The target is a cyclophilin-like domain-containing protein from Chitinophagaceae, and the sequence used here may represent just one of its domains. Its binding site is a surface of β-strands and adjoining loops, where hydrophobic side chains lie among polar ones. The binder is a helical miniprotein of 83 residues. Every structure and outcome described here comes from computation, and no affinity has been measured.

Target sequence: MNLNPTKVSAVLCLLTIAACRKSDDNNTSAGKGGNTAVIAKMAHHNISKNIINGTVYIKYNSLDAPANDTYDDSIACQIINEVPIAAFPSLKKGDYYFFARGYDTSFAASVVGGTPYTISDNSTQVDTLAVAVDEKR

Starting binder sequence: NEEFDLSIEEYVDMAERQVAVVRALMRHPGREGARDLLREMVSSSRETALRYLERAEREGDEEGARQIREYIEFFDRALAELQ

This is the structural model for those sequences.
């Protein structure tokens, strides 16, 4: 007999129920497991075509760049029709901060930038998001 | 998608992430609004995979080539569904 598989299931259910009832985090429910996909697109001076090696980072439950520069996930960009994109499928309603970095070949410079984004409902739509980047100082 | 300076191993790690993202988007209930973009993402990923497959075969990296062929098969199935 396995030790307590039923007890483990019951404990998880109780903790989940308690967390749902007691954890009403205003704009703090951000994370994976939702119904919104966000397609982040990088642009430097509104031009995307020379940006390579792009990566988009995501911070959950924040509208600002994290002070410790620590993000919850990241996606390497694909270049589609000369635009670096990163897709974040299945995001929950909530607040996010998206941060992108890459290299602009026309400026021969590393570029970085970030933008806040709020998913305000549990829409099943796919949202697009422009992430403006600038040359690093 | 161009990752010209990646090793075969680095490409394979990235491609596993690409497959996971594509799989999640294919299951997304609102994917119809992004069907064309998703088709282009998969097509681009497949073209990159073909270039890395040729390189893996040229370098004699049999395990890398095997993994990349599996990714190409997945991309082909995804494209057929997205037609």

In the starting model, the binder's first two helices and the loop between them face the site. Each candidate is made from the running best and compared with it, and mutations always refer to the binder.

The first candidate carries Val21Ser, and the modelled interaction gets much weaker. Val21, in the first helix, packs against the target's Ala87, whereas serine only grazes Ile75, Ala87 and Pro89. The binder's Arg17 also loses its salt bridge to target Asp73, and Met41 its packing on target Ile85. A small polar side chain probably supports this nonpolar patch poorly. The starting design remains the running best.

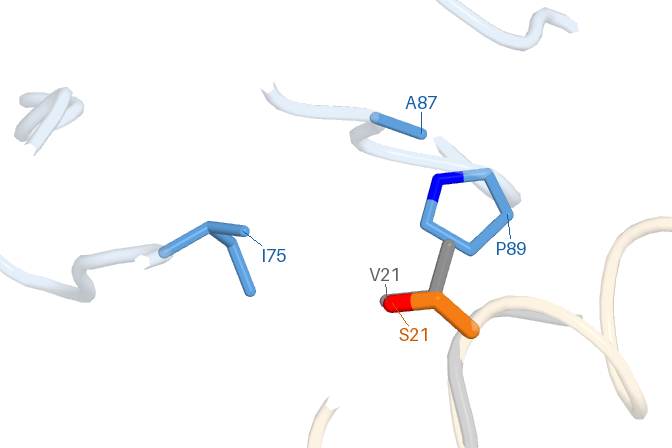
Val21Ser near target Ile75, Ala87 and Pro89, with the old side chain gray, the new one orange and target residues blue. In every panel, a dashed line is a polar contact in that particular model; the description keeps to bonds found in a majority of the models.

His28Leu with Gly30Ser is predicted to be tolerated, with little change either way. In the connecting loop, His28 hydrogen-bonds to the backbone of target Asn35 and Ala37 and packs against both and Thr124, while Gly30 makes a backbone hydrogen bond to Thr124. Leucine merely brushes this region, serine has no steady contact, and Met41 again leaves target Ile85. These loop contacts thus appear dispensable here, but the pair offers no gain and is not kept.

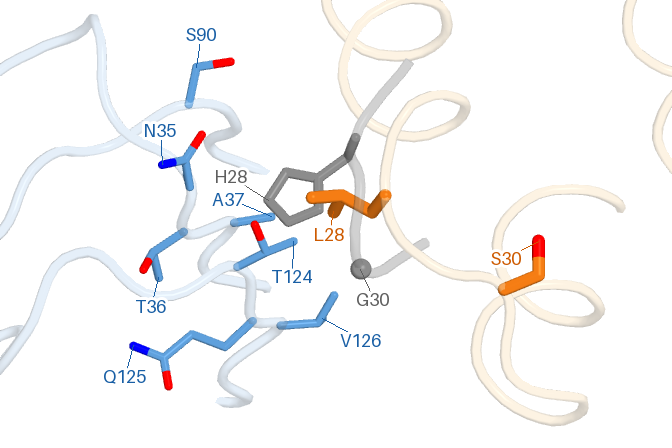
His28Leu and Gly30Ser near target Asn35, Ala37, Thr124 and Val126.

Ala24Leu with Leu37Met underperforms badly in silico. Ala24, in the first helix, rests on the target's Pro89, and Leu37, in the second, on Ile39 and Ile85. The mutant cannot be placed reliably on the target. Both mutations preserve hydrophobicity, suggesting a problem of shape, though this pair cannot show where.

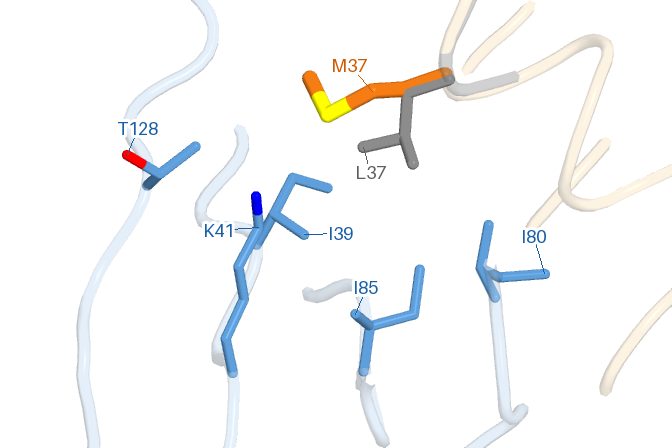
Leu37Met near target Ile39, Ile80 and Ile85.

Met41Phe alone is predicted to be severely damaging. Met41, in the second helix, packs on target Ile80 and Ile85 and hydrogen-bonds to Gln78 through its backbone. With phenylalanine, no dependable binding mode emerges. Methionine can bend around branched neighbours in a way that a rigid ring may be unable to copy.

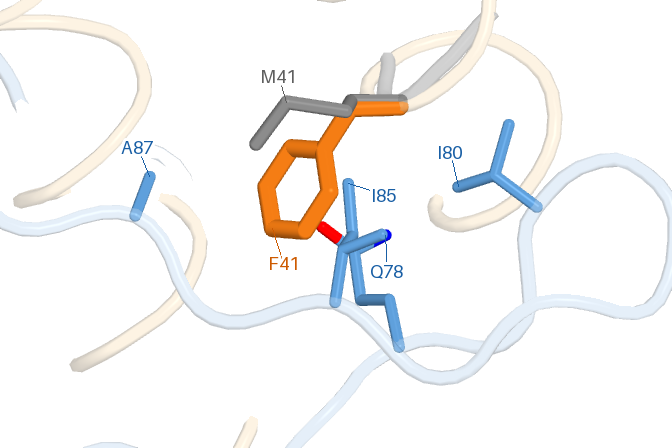
Met41Phe near target Gln78, Ile80, Ile85 and Ala87.

Combining Arg17Ser and Met41Val is predicted to weaken binding greatly. Arg17, in the first helix, pairs with target Asp73 and hydrogen-bonds to the backbone of Ser74. Serine has neither its charge nor its reach, and valine is shorter than the methionine that meets the target's isoleucines. Either loss could explain why the complex becomes uncertain.

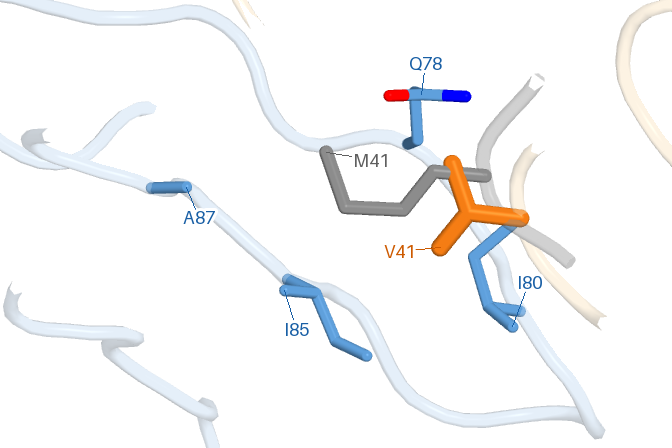
Met41Val near target Gln78, Ile80, Ile85 and Ala87.

With Met14His and Ser44His, the modelled interaction gets stronger. Ser44, in the second helix, scarcely reaches target Gln78, Ile79 and Ile80. Histidine hydrogen-bonds to Gln78 and packs against it and Ile80, its polar ring suiting a spot where an amide adjoins a hydrocarbon side chain. Position 14, in the first helix, goes from no steady contact to a light touch on target Ala76. The contacts point to His44, although neither mutation is tested alone. Both enter the running best.

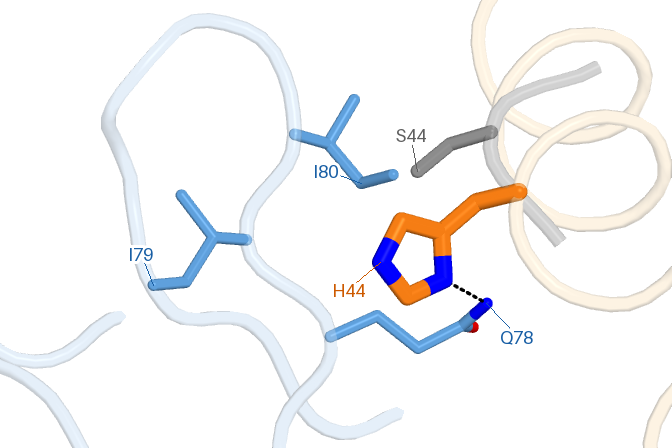
Ser44His near target Gln78, Ile79 and Ile80.

Phe4Val with Gly30Val is predicted to be highly damaging. In the running best, Phe4, in the N-terminal loop, packs on target Asn53 and Ala76, and Gly30 keeps its backbone bond to Thr124. The mutant has no well-defined position on the target. Valine offers less surface than phenylalanine and less backbone freedom than glycine, and either could matter.

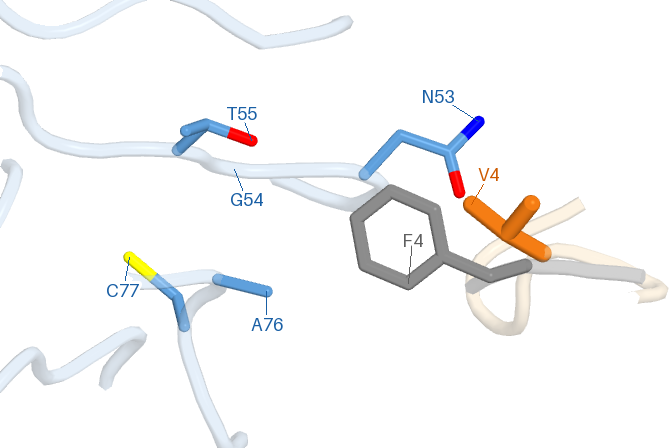
Phe4Val near target Asn53, Thr55 and Ala76.

The candidate bearing Phe4Glu and Leu37Phe underperforms by a wide margin in silico. A charge replaces the ring that lies on target Asn53 and Ala76, while a ring replaces the leucine now nestled among Ile39, Ile80 and Ile85. No trustworthy complex results, perhaps through lost packing at one position, crowding at the other, or both.

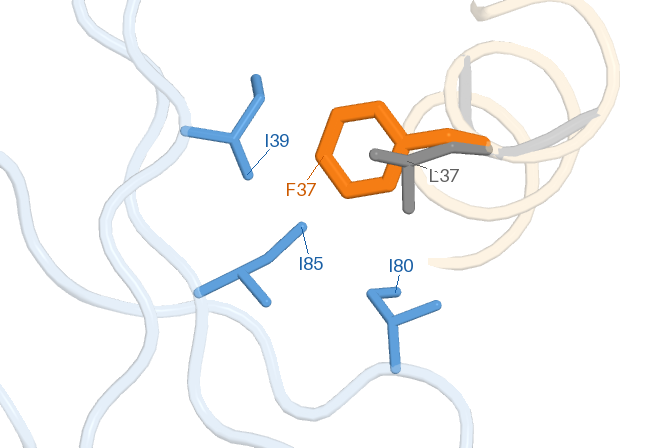
Leu37Phe near target Ile39, Ile80 and Ile85.

Ala34Gly and Met41Gly together make the modelled interaction far weaker. Ala34 packs on target Val126 and Met41 on Ile85, and without their side chains the binder finds no convincing placement. Glycine also has a low helix propensity, so the pair may loosen the second helix as well as strip its surface.

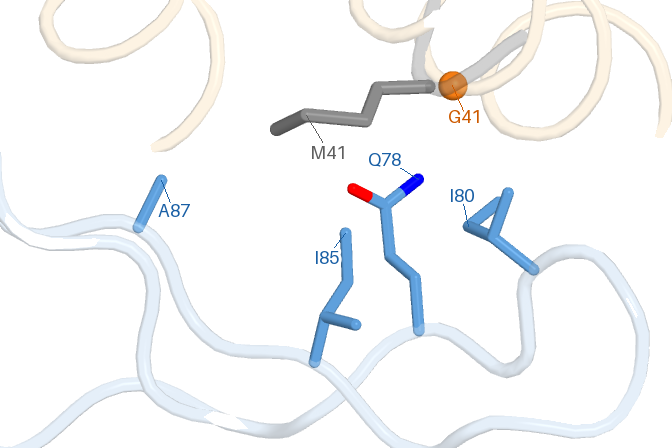
Met41Gly near target Gln78, Ile80, Ile85 and Ala87.

For Phe4Ile with Leu37Tyr, the prediction is much weaker binding. Isoleucine keeps position 4 hydrophobic beside target Asn53 and Ala76, while tyrosine brings bulk and a hydroxyl to the cluster of Ile39, Ile80 and Ile85. The docking is again unreliable. Phe4 and Leu37 both look worth keeping, but neither has been mutated on its own.

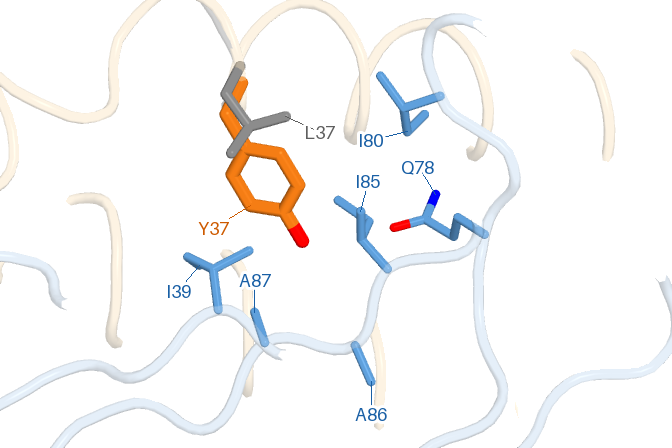
Leu37Tyr near target Ile39, Ile80 and Ile85.

Val21Tyr with Glu40Asn is predicted to weaken binding sharply. In this running best, Val21 packs on target Pro89, and Glu40, in the second helix, lies on Ile80 and hydrogen-bonds to Asn81. Tyrosine may be too large, or asparagine too short to serve both of glutamate's partners. The model is too uncertain to distinguish these possibilities.

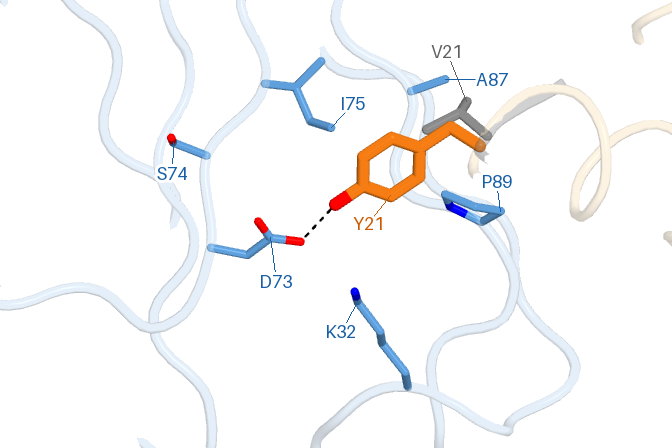
Val21Tyr near target Ile75, Ala87 and Pro89.

Ala24Leu, now by itself, is predicted to be very damaging. Enlarging the methyl group that rests on target Pro89 is enough to leave the binder without a credible placement, probably because the helix passes too close for a longer side chain. This could also account for the earlier result with Leu37Met, whose own effect remains unknown.

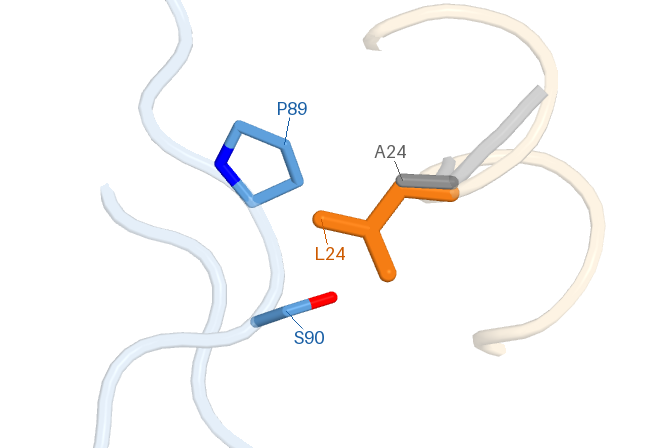
Ala24Leu near target Pro89 and Ser90.

Gly33Arg outperforms the running best in silico. Neither residue at this position in the second helix makes steady contact with the target, and the binder's His28 actually loses its hydrogen bond to target Ala37 and its packing on Thr124. The contacts do not explain the gain, though replacing glycine may steady the helix. Arg33 is carried forward.

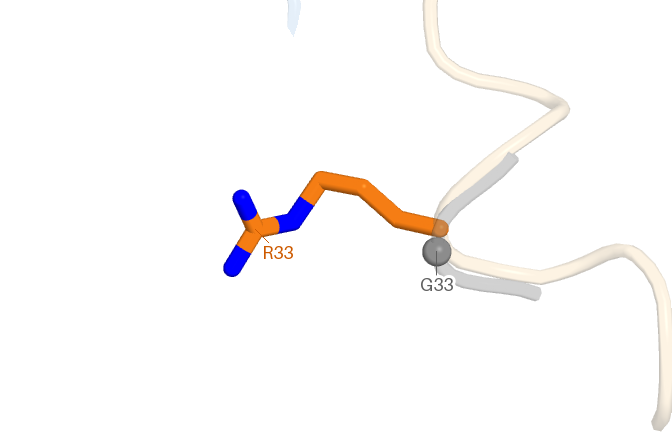
Gly33Arg, with no target residue close enough to be drawn.

Introducing Glu40Arg and Ser45Arg makes the modelled interaction drastically weaker. Glu40 engages target Ile80 and Asn81, and Ser45, further along the helix, hydrogen-bonds to Gln78. With arginines there, the binding mode is unresolved. Their length or their positive charge may be ill suited to this close approach.

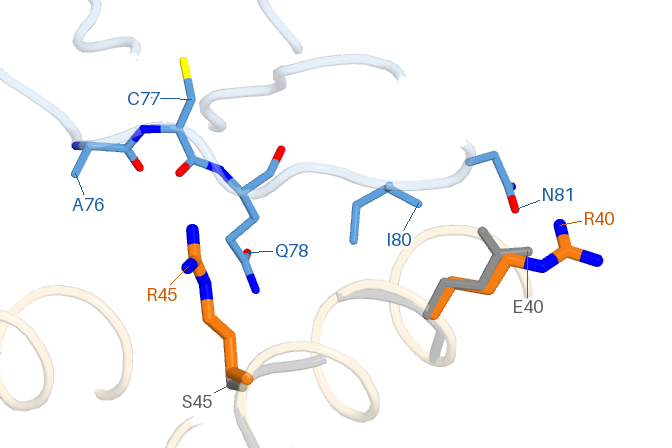
Glu40Arg and Ser45Arg near target Gln78, Ile80 and Asn81.

Leu25Phe with Met41Ile underperforms in silico. In the first helix, Leu25 packs on target Pro89, and phenylalanine extends that contact to Ala37, Ile39 and Ala87. Ile41 preserves methionine's backbone bond to target Gln78 and its packing on Ile85, but the binder's Leu37 loses hold of Ile85. The broader contact may come at the expense of the second helix's fit, and the pair is not kept.

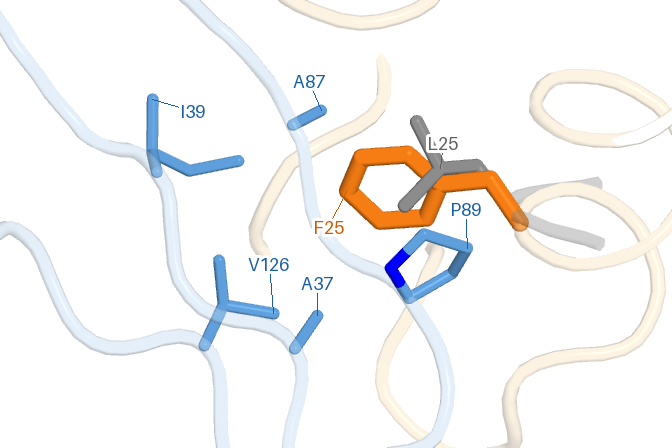
Leu25Phe near target Ala37, Ile39, Ala87 and Pro89.

Ala24Gly with Val42Ala is predicted to be advantageous. Gly24 only skims the target's Pro89, on which alanine packed, and position 42, in the second helix, has no steady contact before or after. Elsewhere, the binder's Val21 gains packing on target Ile75 and Ala87, and His28 recovers its bond to the Ala37 backbone. Less bulk at position 24 may let the helix settle closer, consistent with the leucine result, although a contribution from Ala42 cannot be excluded. This becomes the running best.

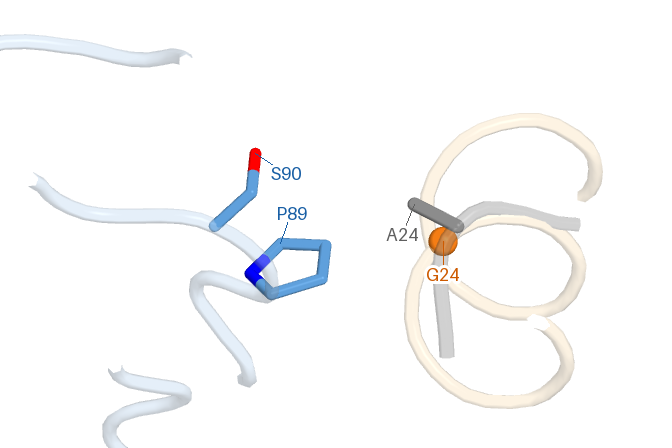
Ala24Gly near target Pro89 and Ser90.

Glu2Val with Val21Ser is predicted to weaken binding substantially. Glu2, in the N-terminal loop, lightly touches target Asn53 and Ile79, and valine there has no steady contact. Ser21 trades valine's packing on target Ile75 and Ala87 for a hydrogen bond to the Ala87 backbone. The binder's His14 also gains packing on target Ala76, Gln18 a bond to that residue's backbone, and Leu25 packing on target Ile39, yet these additions evidently do not compensate.

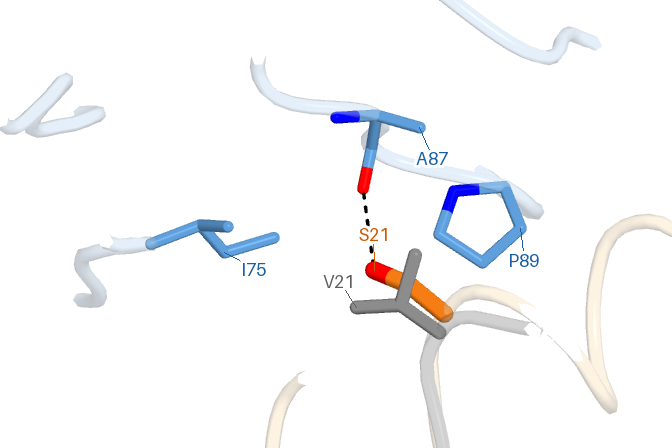
Val21Ser near target Ile75, Ala87 and Pro89.

With Val21Ser alone on this running best, the modelled interaction gets weaker. Serine again bonds to the backbone of target Ala87, and the binder's Leu25 picks up target Ile39. As in the first candidate, valine's nonpolar packing appears worth more than anything the hydroxyl offers. The loss is smaller than with Glu2Val included, suggesting that Glu2Val carries a cost of its own.

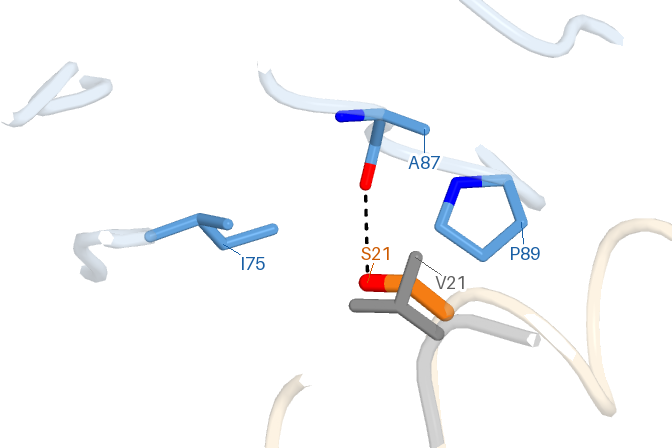
Val21Ser near target Ile75, Ala87 and Pro89.

Arg17Tyr underperforms severely in silico. The salt bridge to target Asp73 and the hydrogen bond to the Ser74 backbone disappear, and tyrosine packs on the target's Cys13 instead. The binder's Val21 also loses target Ala87. A neutral ring cannot replace the charge pairing, which probably helps hold the first helix in position.

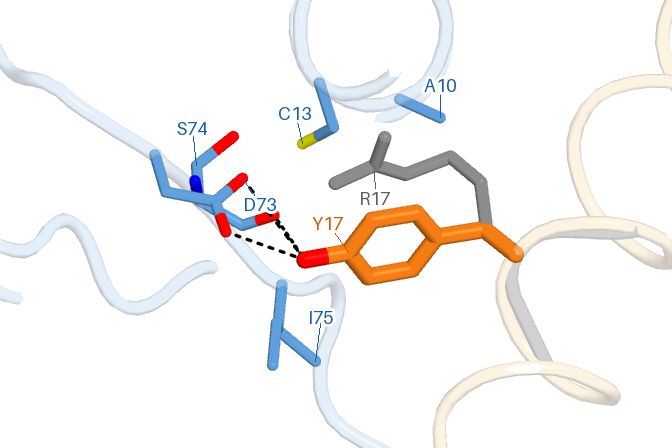
Arg17Tyr near target Cys13, Asp73, Ser74 and Ile75.

The best design overall is the candidate that introduced Ala24Gly and Val42Ala, and it also carries Met14His, Ser44His and Gly33Arg. It far outperforms the starting design in silico, and its interface is predicted with confidence.

Final binder sequence: NEEFDLSIEEYVDHAERQVAVVRGLMRHPGRERARDLLREMASHSRETALRYLERAEREGDEEGARQIREYIEFFDRALAELQ

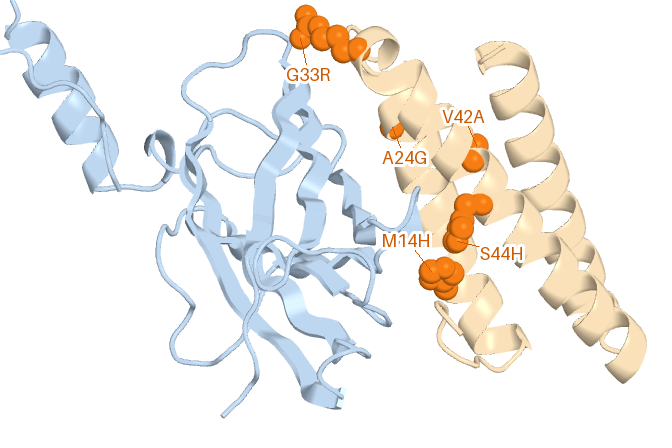
The final complex, with the target pale blue, the binder pale orange and side chains that differ from the start as orange spheres.

For this target, the predictions favor closely fitted aliphatic side chains bordered by polar contacts. On the binder's first helix, that means arginine at 17 for target Asp73 and Ser74, valine at 21 for Ile75 and Ala87, minimal bulk at 24 opposite Pro89, and leucine at 25 for Ala87 and Pro89. On the second, Leu37 covers the target's Ile39, Ile80 and Ile85, while flexible Met41 and the polar ring of His44 meet Gln78 and Ile80. The binder's Glu40 and Ser45 supply hydrogen bonds to target Asn81 and Gln78, and Phe4 rests on Asn53. The loop contacts of His28 appear more negotiable.

The clearest mutations to avoid, each predicted to weaken binding on its own, are tyrosine at 17, serine at 21, leucine at 24 and phenylalanine at 41. On the less certain evidence of paired mutations, the predictions also disfavor aromatic rings at 37, arginines at 40 and 45, and giving up the ring at position 4.